# Engineering a nanobody against CutA

The target is the periplasmic divalent cation tolerance protein CutA from Verrucomicrobiota.

Target sequence: MKPLLILITVSSEEEGARLASALLEARAASCVNLLPAIRSFYWWQGKREEAAEVLLLVKSAQEQWEKLETVVRRQHSYECPEIVAFSPERVEGRYLAWWEGELGAFSLES

Starting nanobody, numbered sequentially rather than by an antibody scheme: DVQLQESGGGSVQAGGSLTLSCTASGLNDSIFFLGWYRQAPGKERELIATIIGDDLTEYKDSVQGRFIITRDNTGDNTKSTVTLQMNRLKPEDTAVYYCNTRDFITGEHTWGQGTRVTVSS

Predicted structure:
């Protein structure tokens, strides 16, 4: 398993909780942290924009990427959602074992 | 309310093939996971194949390469037909096969009545 840490921005806590539920039920994520009340500053169509948003920190893996992307596209309100993945350089060994064990529809097979 | 109806079960000799079908209705935005479970005599019900969207599939190792799950696209988001093509059947595949959906918000499962598959050696 190749772990991925994924940032996803949503418009509300309610949307974030809904997306978190979908990712967990799909076994596309082992854990989703929801960081409410972020302030986003960005360029859009040549103008500076500001929005109140919610950030999801998703613990997933390379093997789950296509499934995760499919779930996000079906459930996300944005036409162009922010989905950015990072490979962690190190993960504590027991945490990584748990993380890996919760991914995939058949994660509990020996 | 979601309703599921399975069909296509029967008896077959080892090495044979069967195709199971599941007609689903009453689907909504929180119900887009569809799958096949099976329950062998004296065993717990086990997930064997899933499909998300049109073609994102996962299989239990014991059926990988032998079973193929597919889903039609009817254009009606409240309905779907899902099939399970079962090839190179083994006596160990003898079970009642269930179609299933999950509401990812509530975690609730919806089950069909099941269709029996018997594989004789």
């Amino acid at each position: 398993m190749k772990p991925l840490l994924i940032l996803i921005t949503v418009s509300s806590e309610e949307e974030g909780a809904r997306l978190a539920s979908a990712l967990l039920e799909a076994r596309a994520a082992s854990c989703v942290n929801l960081l409410p009340a972020i302030r986003s500053f960005y360029w859009w169509q040549g103008k500076r924009e500001e929005a109140a948003e919610v950030l999801l920190l998703v613990k997933s893996a390379q093997e789950q990427w296509e499934k995760l992307e499919t779930v996000v596209r079906r459930q996300h309100s944005y036409e162009c959602p922010e989905i950015v993945a990072f490979s962690p350089e190190r993960v504590e060994g027991r945490y990584l074992a748990w993380w890996e064990g919760e991914l995939g529809a058949f994660s509990l097979e020996s | 309310d979601v309703q599921l109806q399975e069909s296509g079960g029967g008896s077959v000799q080892a090495g044979g093939s069967l195709t199971l079908s599941c007609t689903a209705s009453g689907l909504n935005d929180s119900i887009f996971f569809l799958g096949w479970y099976r329950q062998a005599p004296g065993k717990e019900r086990e997930l064997i194949a899933t499909i998300i969207g049109d073609d994102l599939t996962e299989y239990k190792d014991s059926v990988q390469g032998r079973f193929i799950i597919t889903r039609d696209n009817t254009g009606d988001n409240t309905k779907s037909t899902v099939t399970l093509q079962m090839n190179r059947l083994k006596p160990e595949d003898t079970a009642v096969y269930y179609c299933n959906t999950r509401d990812f918000i509530t975690g609730e499962h919806t089950w069909g009545q099941g269709t029996r598959v018997t594989v004789s050696s």

All structures and binding effects here are computed predictions, not measurements.

## CDR side chains facing the target's helices

As a variant of the starting design, the candidate with D29N, T50S and E58R is predicted to be a far weaker binder. In CDR2, binder E58 forms a salt bridge with target K67 and a hydrogen bond to the backbone of target A105, which binder T50 only grazes. Binder D29 makes a backbone hydrogen bond to target Q75. The candidate cannot be placed reliably. Repulsion between the new arginine and K67 is plausible, but no substitution is isolated. The starting sequence remains the working design.

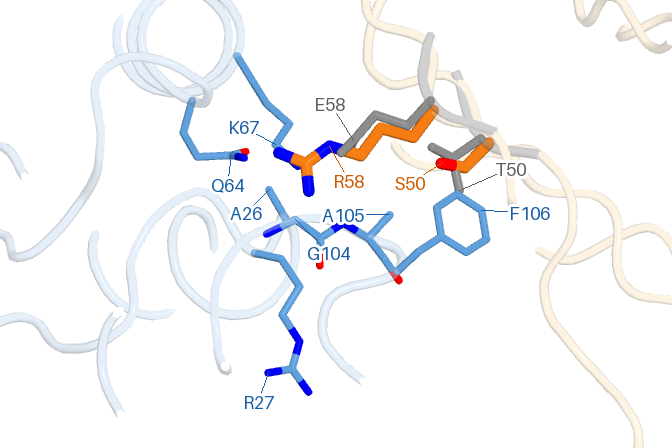
E58R and T50S overlaid on the earlier pose near target K67, A105 and F106, with old side chains gray, new ones orange and target residues blue. These views use one predicted model apiece and draw its polar contacts as dashes; the description keeps to bonds found in a majority of the models.

If F32N were made, binding would probably be severely compromised. Binder F32, in CDR1, rests against target V71, R74 and Q75. An aromatic ring can cover valine and the carbon stems of longer polar side chains. Small, polar asparagine presumably cannot, and the model finds no dependable binding position for this candidate.

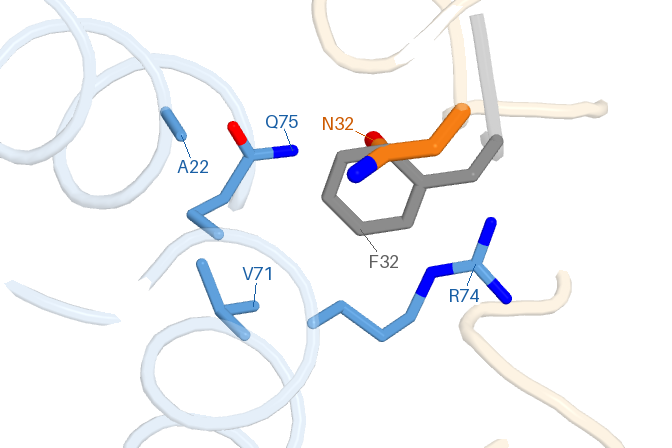
F32N beside target V71, R74 and Q75.

Per the model, binding after I52Q, R102H and F104W moves sharply downward from the working design. Binder I52 lies against target A26 and K67. In CDR3, R102 forms a salt bridge with target E25 and a hydrogen bond to its backbone, while F104 nestles among target R18, S21, A22, E25 and Q75. With the new pose uncertain, added polarity, lost charge and extra bulk are all possible causes.

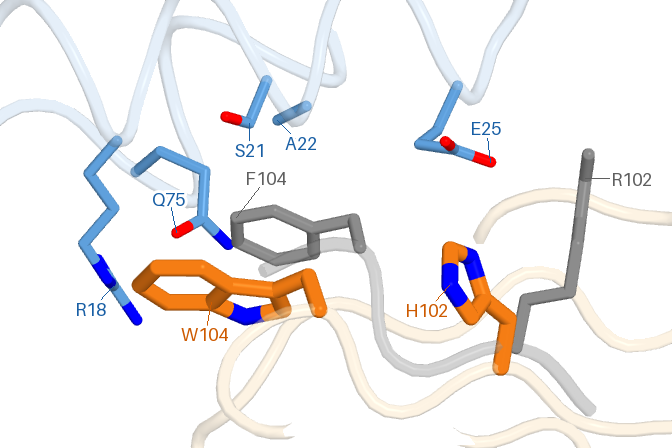
F104W and R102H overlaid on the earlier pose near target R18, A22 and E25.

## In and around CDR2

Against the target, the Y59M form is predicted to perform on a par with the working design. Tyrosine and methionine both merely brush target F106, suggesting that this position contributes little. Elsewhere, binder F32 loses contact with target Q75, and binder F104 with target S21, at no evident cost. The substitution is not kept.

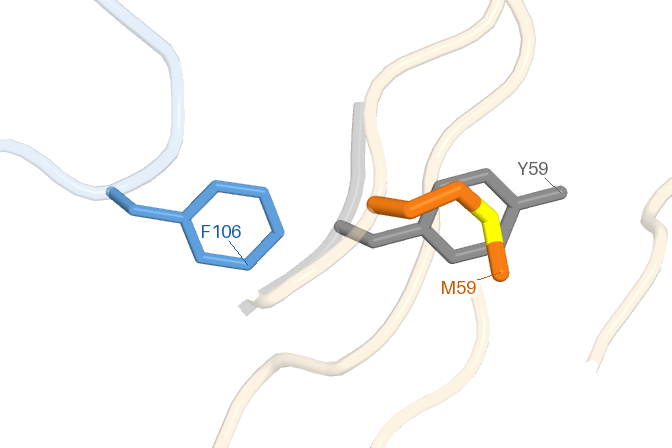
Y59M beside target F106.

Per the model, combining F33Y, G53H and Y59F probably impairs recognition of the target. Binder F33 sits against target E25 and A26, while binder G53 and Y59 skim target R74 and F106, respectively. A new hydroxyl at 33 or a ring in place of flexible glycine could disturb the fit, but there is no trustworthy pose to distinguish these explanations.

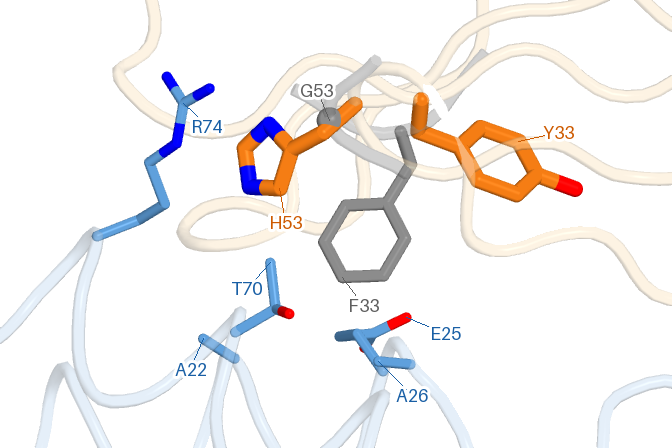
F33Y and G53H near target E25, A26 and R74.

Here is what F32Y, F33R and L56V together do to this binder: they greatly lower its predicted affinity. Both CDR1 phenylalanines give way to more polar residues, one facing target V71, R74 and Q75, the other target E25 and A26. Binder L56, which lies along target E66, K67 and T70, is shortened. The resulting arrangement is unresolved, and this candidate alone cannot assign the loss to any one change.

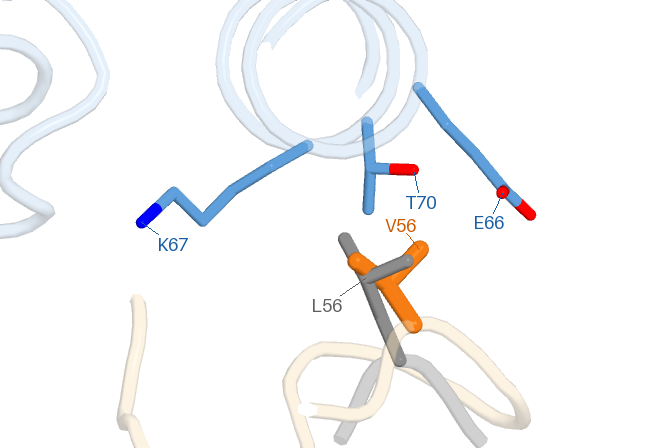
L56V beside target E66, K67 and T70.

As a variant of the working design, T50W is expected to be a weaker binder. Binder T50 makes only glancing contact with target A105, but light contact need not mean spare room. The bulky indole may crowd the target's loop or neighboring binder side chains, although the pose is too uncertain to show a clash.

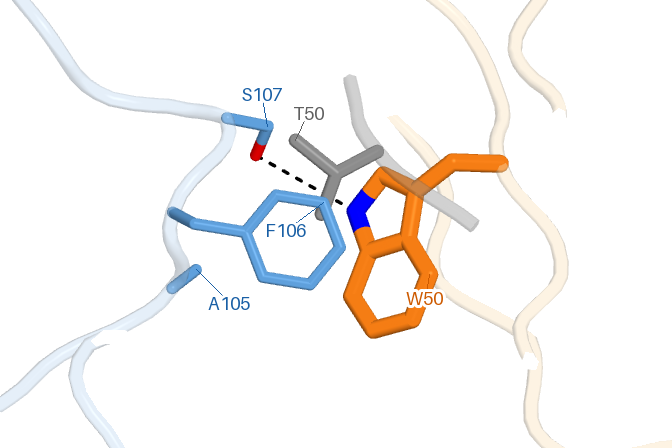
T50W near target A105, F106 and S107.

If F32W, D54Q and E58W were made, predicted binding would be heavily compromised. Binder D54 has no lasting partner on the target, so suspicion falls on the tryptophans. One enlarges the ring facing target V71, R74 and Q75. The other removes the carboxylate that pairs with target K67. No convincing complex emerges to separate their effects.

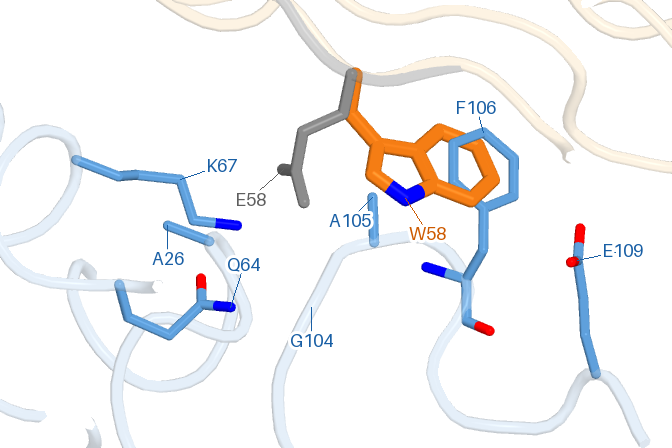
E58W overlaid on the earlier pose near target K67, A105 and F106.

## Where CDR3 and CDR2 meet the helices

Per the model, binding after F104K moves steeply downward. Binder F104 covers target A22 and parts of R18, S21, E25 and Q75. Lysine might seem a natural partner for E25, yet the candidate has no settled pose. Probably this site needs nonpolar bulk, and partly burying a charge costs more than an ion pair returns.

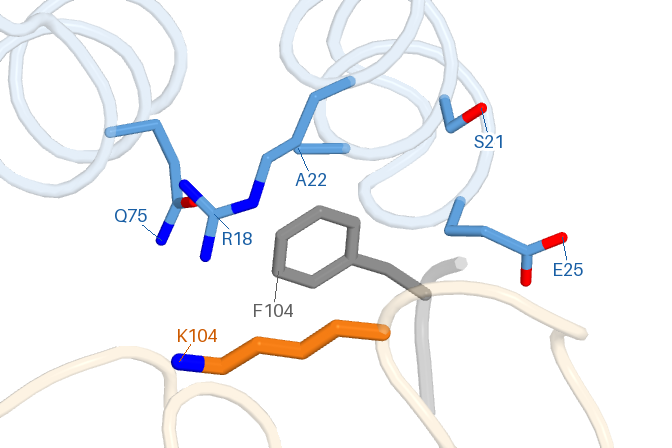
F104K overlaid on the earlier pose among target R18, A22, E25 and Q75.

Against the target, the L56V form is predicted to perform better than the working design. Valine keeps leucine's contacts with target E66, K67 and T70, while binder F33 loses its contacts with target E25 and A26. The shorter, less flexible side chain may fit this helix more easily, though the contacts do not explain the gain. L56V joins the working design, despite having appeared in an unfavorable combination earlier.

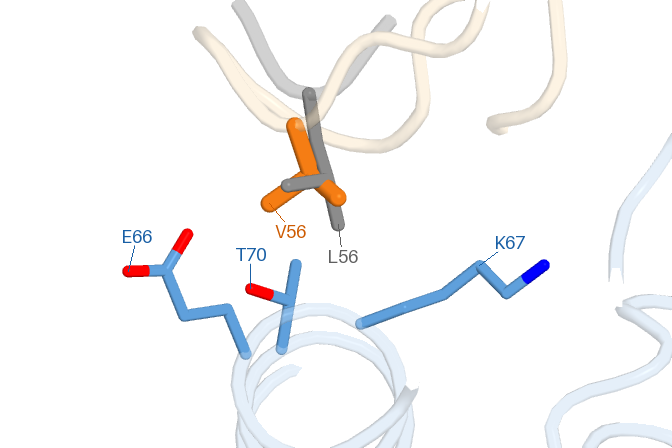
L56V against target E66, K67 and T70.

Per the model, F104R probably impairs recognition severely. In the updated working design, binder F104 leans on target A22 and E25. Arginine offers a flat end group but, like lysine, brings charge to a partly nonpolar patch. It too yields no reliable placement, supporting the inference that this position needs a hydrophobic side chain.

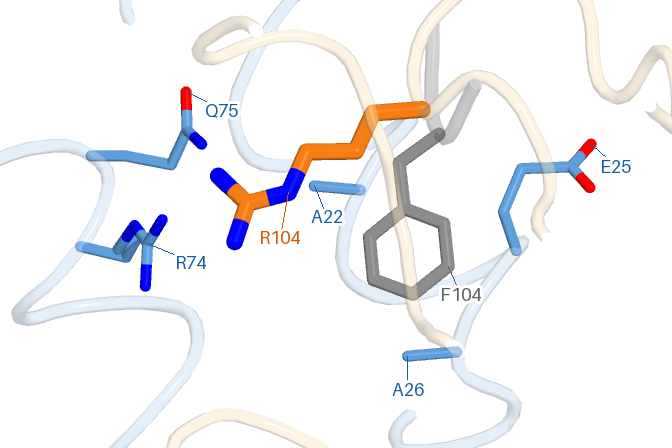
F104R overlaid on the earlier pose near target A22, E25 and A26.

Together, I52Q, F104Y and G107N lower computed affinity by a wide margin. Beforehand, binder I52 contacts target K67, binder F104 meets target A22 and E25, and binder G107 just reaches E25. Each substitution adds a polar group that may shed water without finding a partner. The candidate's geometry is uncertain, so none can be singled out.

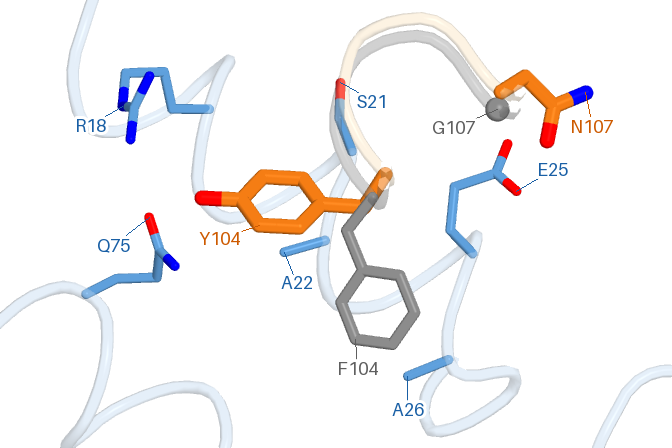
F104Y and G107N overlaid on the earlier pose near target A22 and E25.

As a variant of the working design, the candidate with Y59V, R102L and F104L is predicted to be a stronger binder. Binder L104 retains contact with target A22 and E25 and also reaches A26 and V71. Binder L102 gives up the salt bridge and only brushes E25, while V59 stays marginal to target F106. Binder F33 regains target A26, and binder V56 loses target T70. A better nonpolar fit at 104 may outweigh the lost ion pair, although its effect is not isolated. All three substitutions are carried forward.

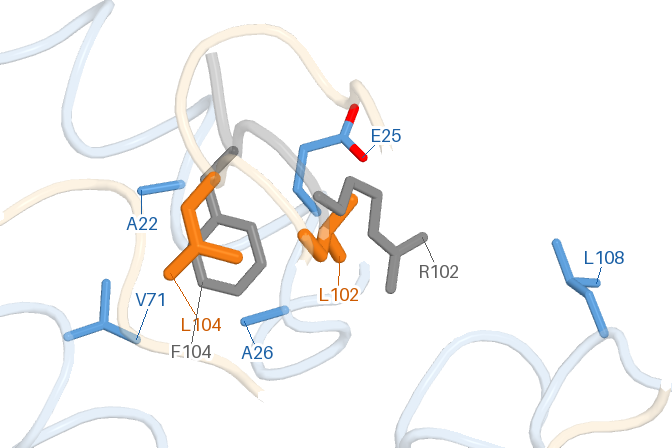
F104L and R102L near target A22, E25, A26 and V71.

## CDR1 and the rim of the interface

If F33R, D54E and H109Q were made, binding would probably be improved, according to the model. Binder residue 33 leaves target A26 and, as arginine, lightly touches target A105. Binder positions 54 and 109 have no steady contact before or after. CDR1 appears to resettle: I31 now lies against target V71, R74 and Q75, while D29 loses its hydrogen bond to Q75 and F32 its contact with R74. This shift may underlie the gain, and all three substitutions enter the working design. With F33R and L56V both accommodated, F32Y becomes the likeliest cause of their earlier joint loss, though the surrounding sequence has changed.

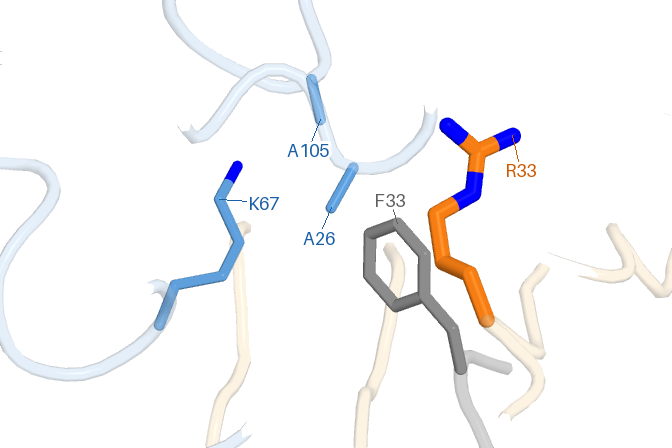
F33R near target A26, K67 and A105.

Per the model, binding after G107A moves neither up nor down appreciably. The added methyl group turns a faint touch on target E25 into closer contact, but so small a gain in surface apparently matters little. The working design keeps glycine.

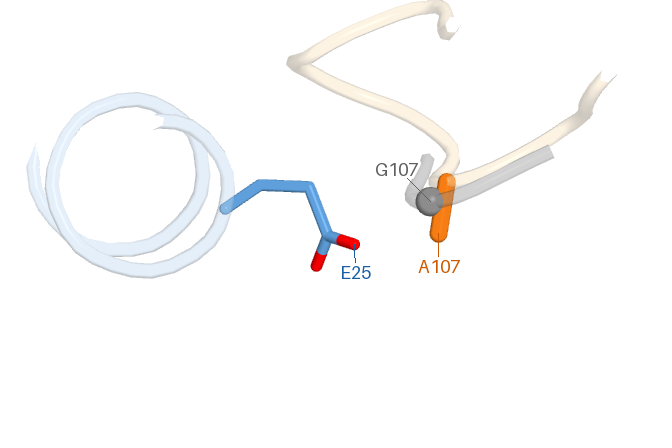
G107A beside target E25.

Against the target, the form with I31W, I52S and L102H is predicted to perform far worse than the working design. Tryptophan may be too large where binder I31 meets target V71, R74 and Q75, and serine removes most of the hydrocarbon that binder I52 lays against target K67. Binder L102 has little contact with target E25 to lose. Without a credible pose these remain inferences, and the candidate is set aside.

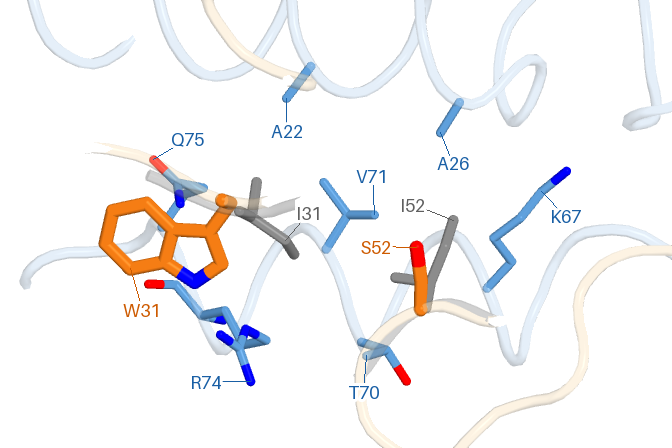
I31W and I52S overlaid on the earlier pose near target K67, V71, R74 and Q75.

## The interface as a whole

The best design carries F33R, D54E, L56V, Y59V, R102L, F104L and H109Q. It is predicted to bind far better than the starting nanobody, with moderate confidence in the modelled interface.

Final sequence: DVQLQESGGGSVQAGGSLTLSCTASGLNDSIFRLGWYRQAPGKERELIATIIGEDVTEVKDSVQGRFIITRDNTGDNTKSTVTLQMNRLKPEDTAVYYCNTLDLITGEQTWGQGTRVTVSS

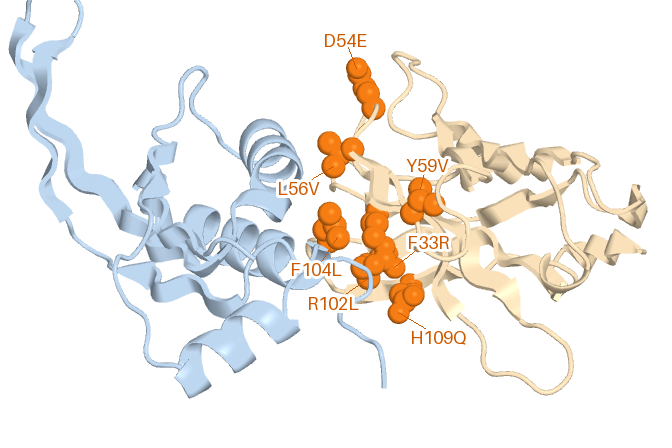
The final complex, with the target pale blue, the binder pale orange and side chains that differ from the start as orange spheres.

The predictions favor compact, branched hydrophobic side chains against CutA's helices. Binder I31 covers target V71, R74 and Q75. Binder I52 meets target K67, and binder V56 spans target E66, K67 and T70. In CDR3, L104 fits against target A22, E25 and A26 and shares a backbone-to-backbone hydrogen bond with A22, while binder I105 reaches target R18 and Q75.

They also favor keeping glutamate at binder position 58, where it links target K67 to the backbone of target A105, although its replacements appear only in combinations. Framework residues L47 and K60 support the same target loop at F106. Charge matching is not required everywhere: the salt bridge to target E25 can be given up, and binder D55 remains near the like-charged target E66.

The clearest changes to avoid, on these predictions, are a positive charge at binder position 104, tryptophan at 50 and asparagine at 32, even though F32 is not a main contact in the final model. Polar residues at 52 and larger aromatics at 31, 32 or 104 also look unfavorable, on the weaker evidence of combined substitutions.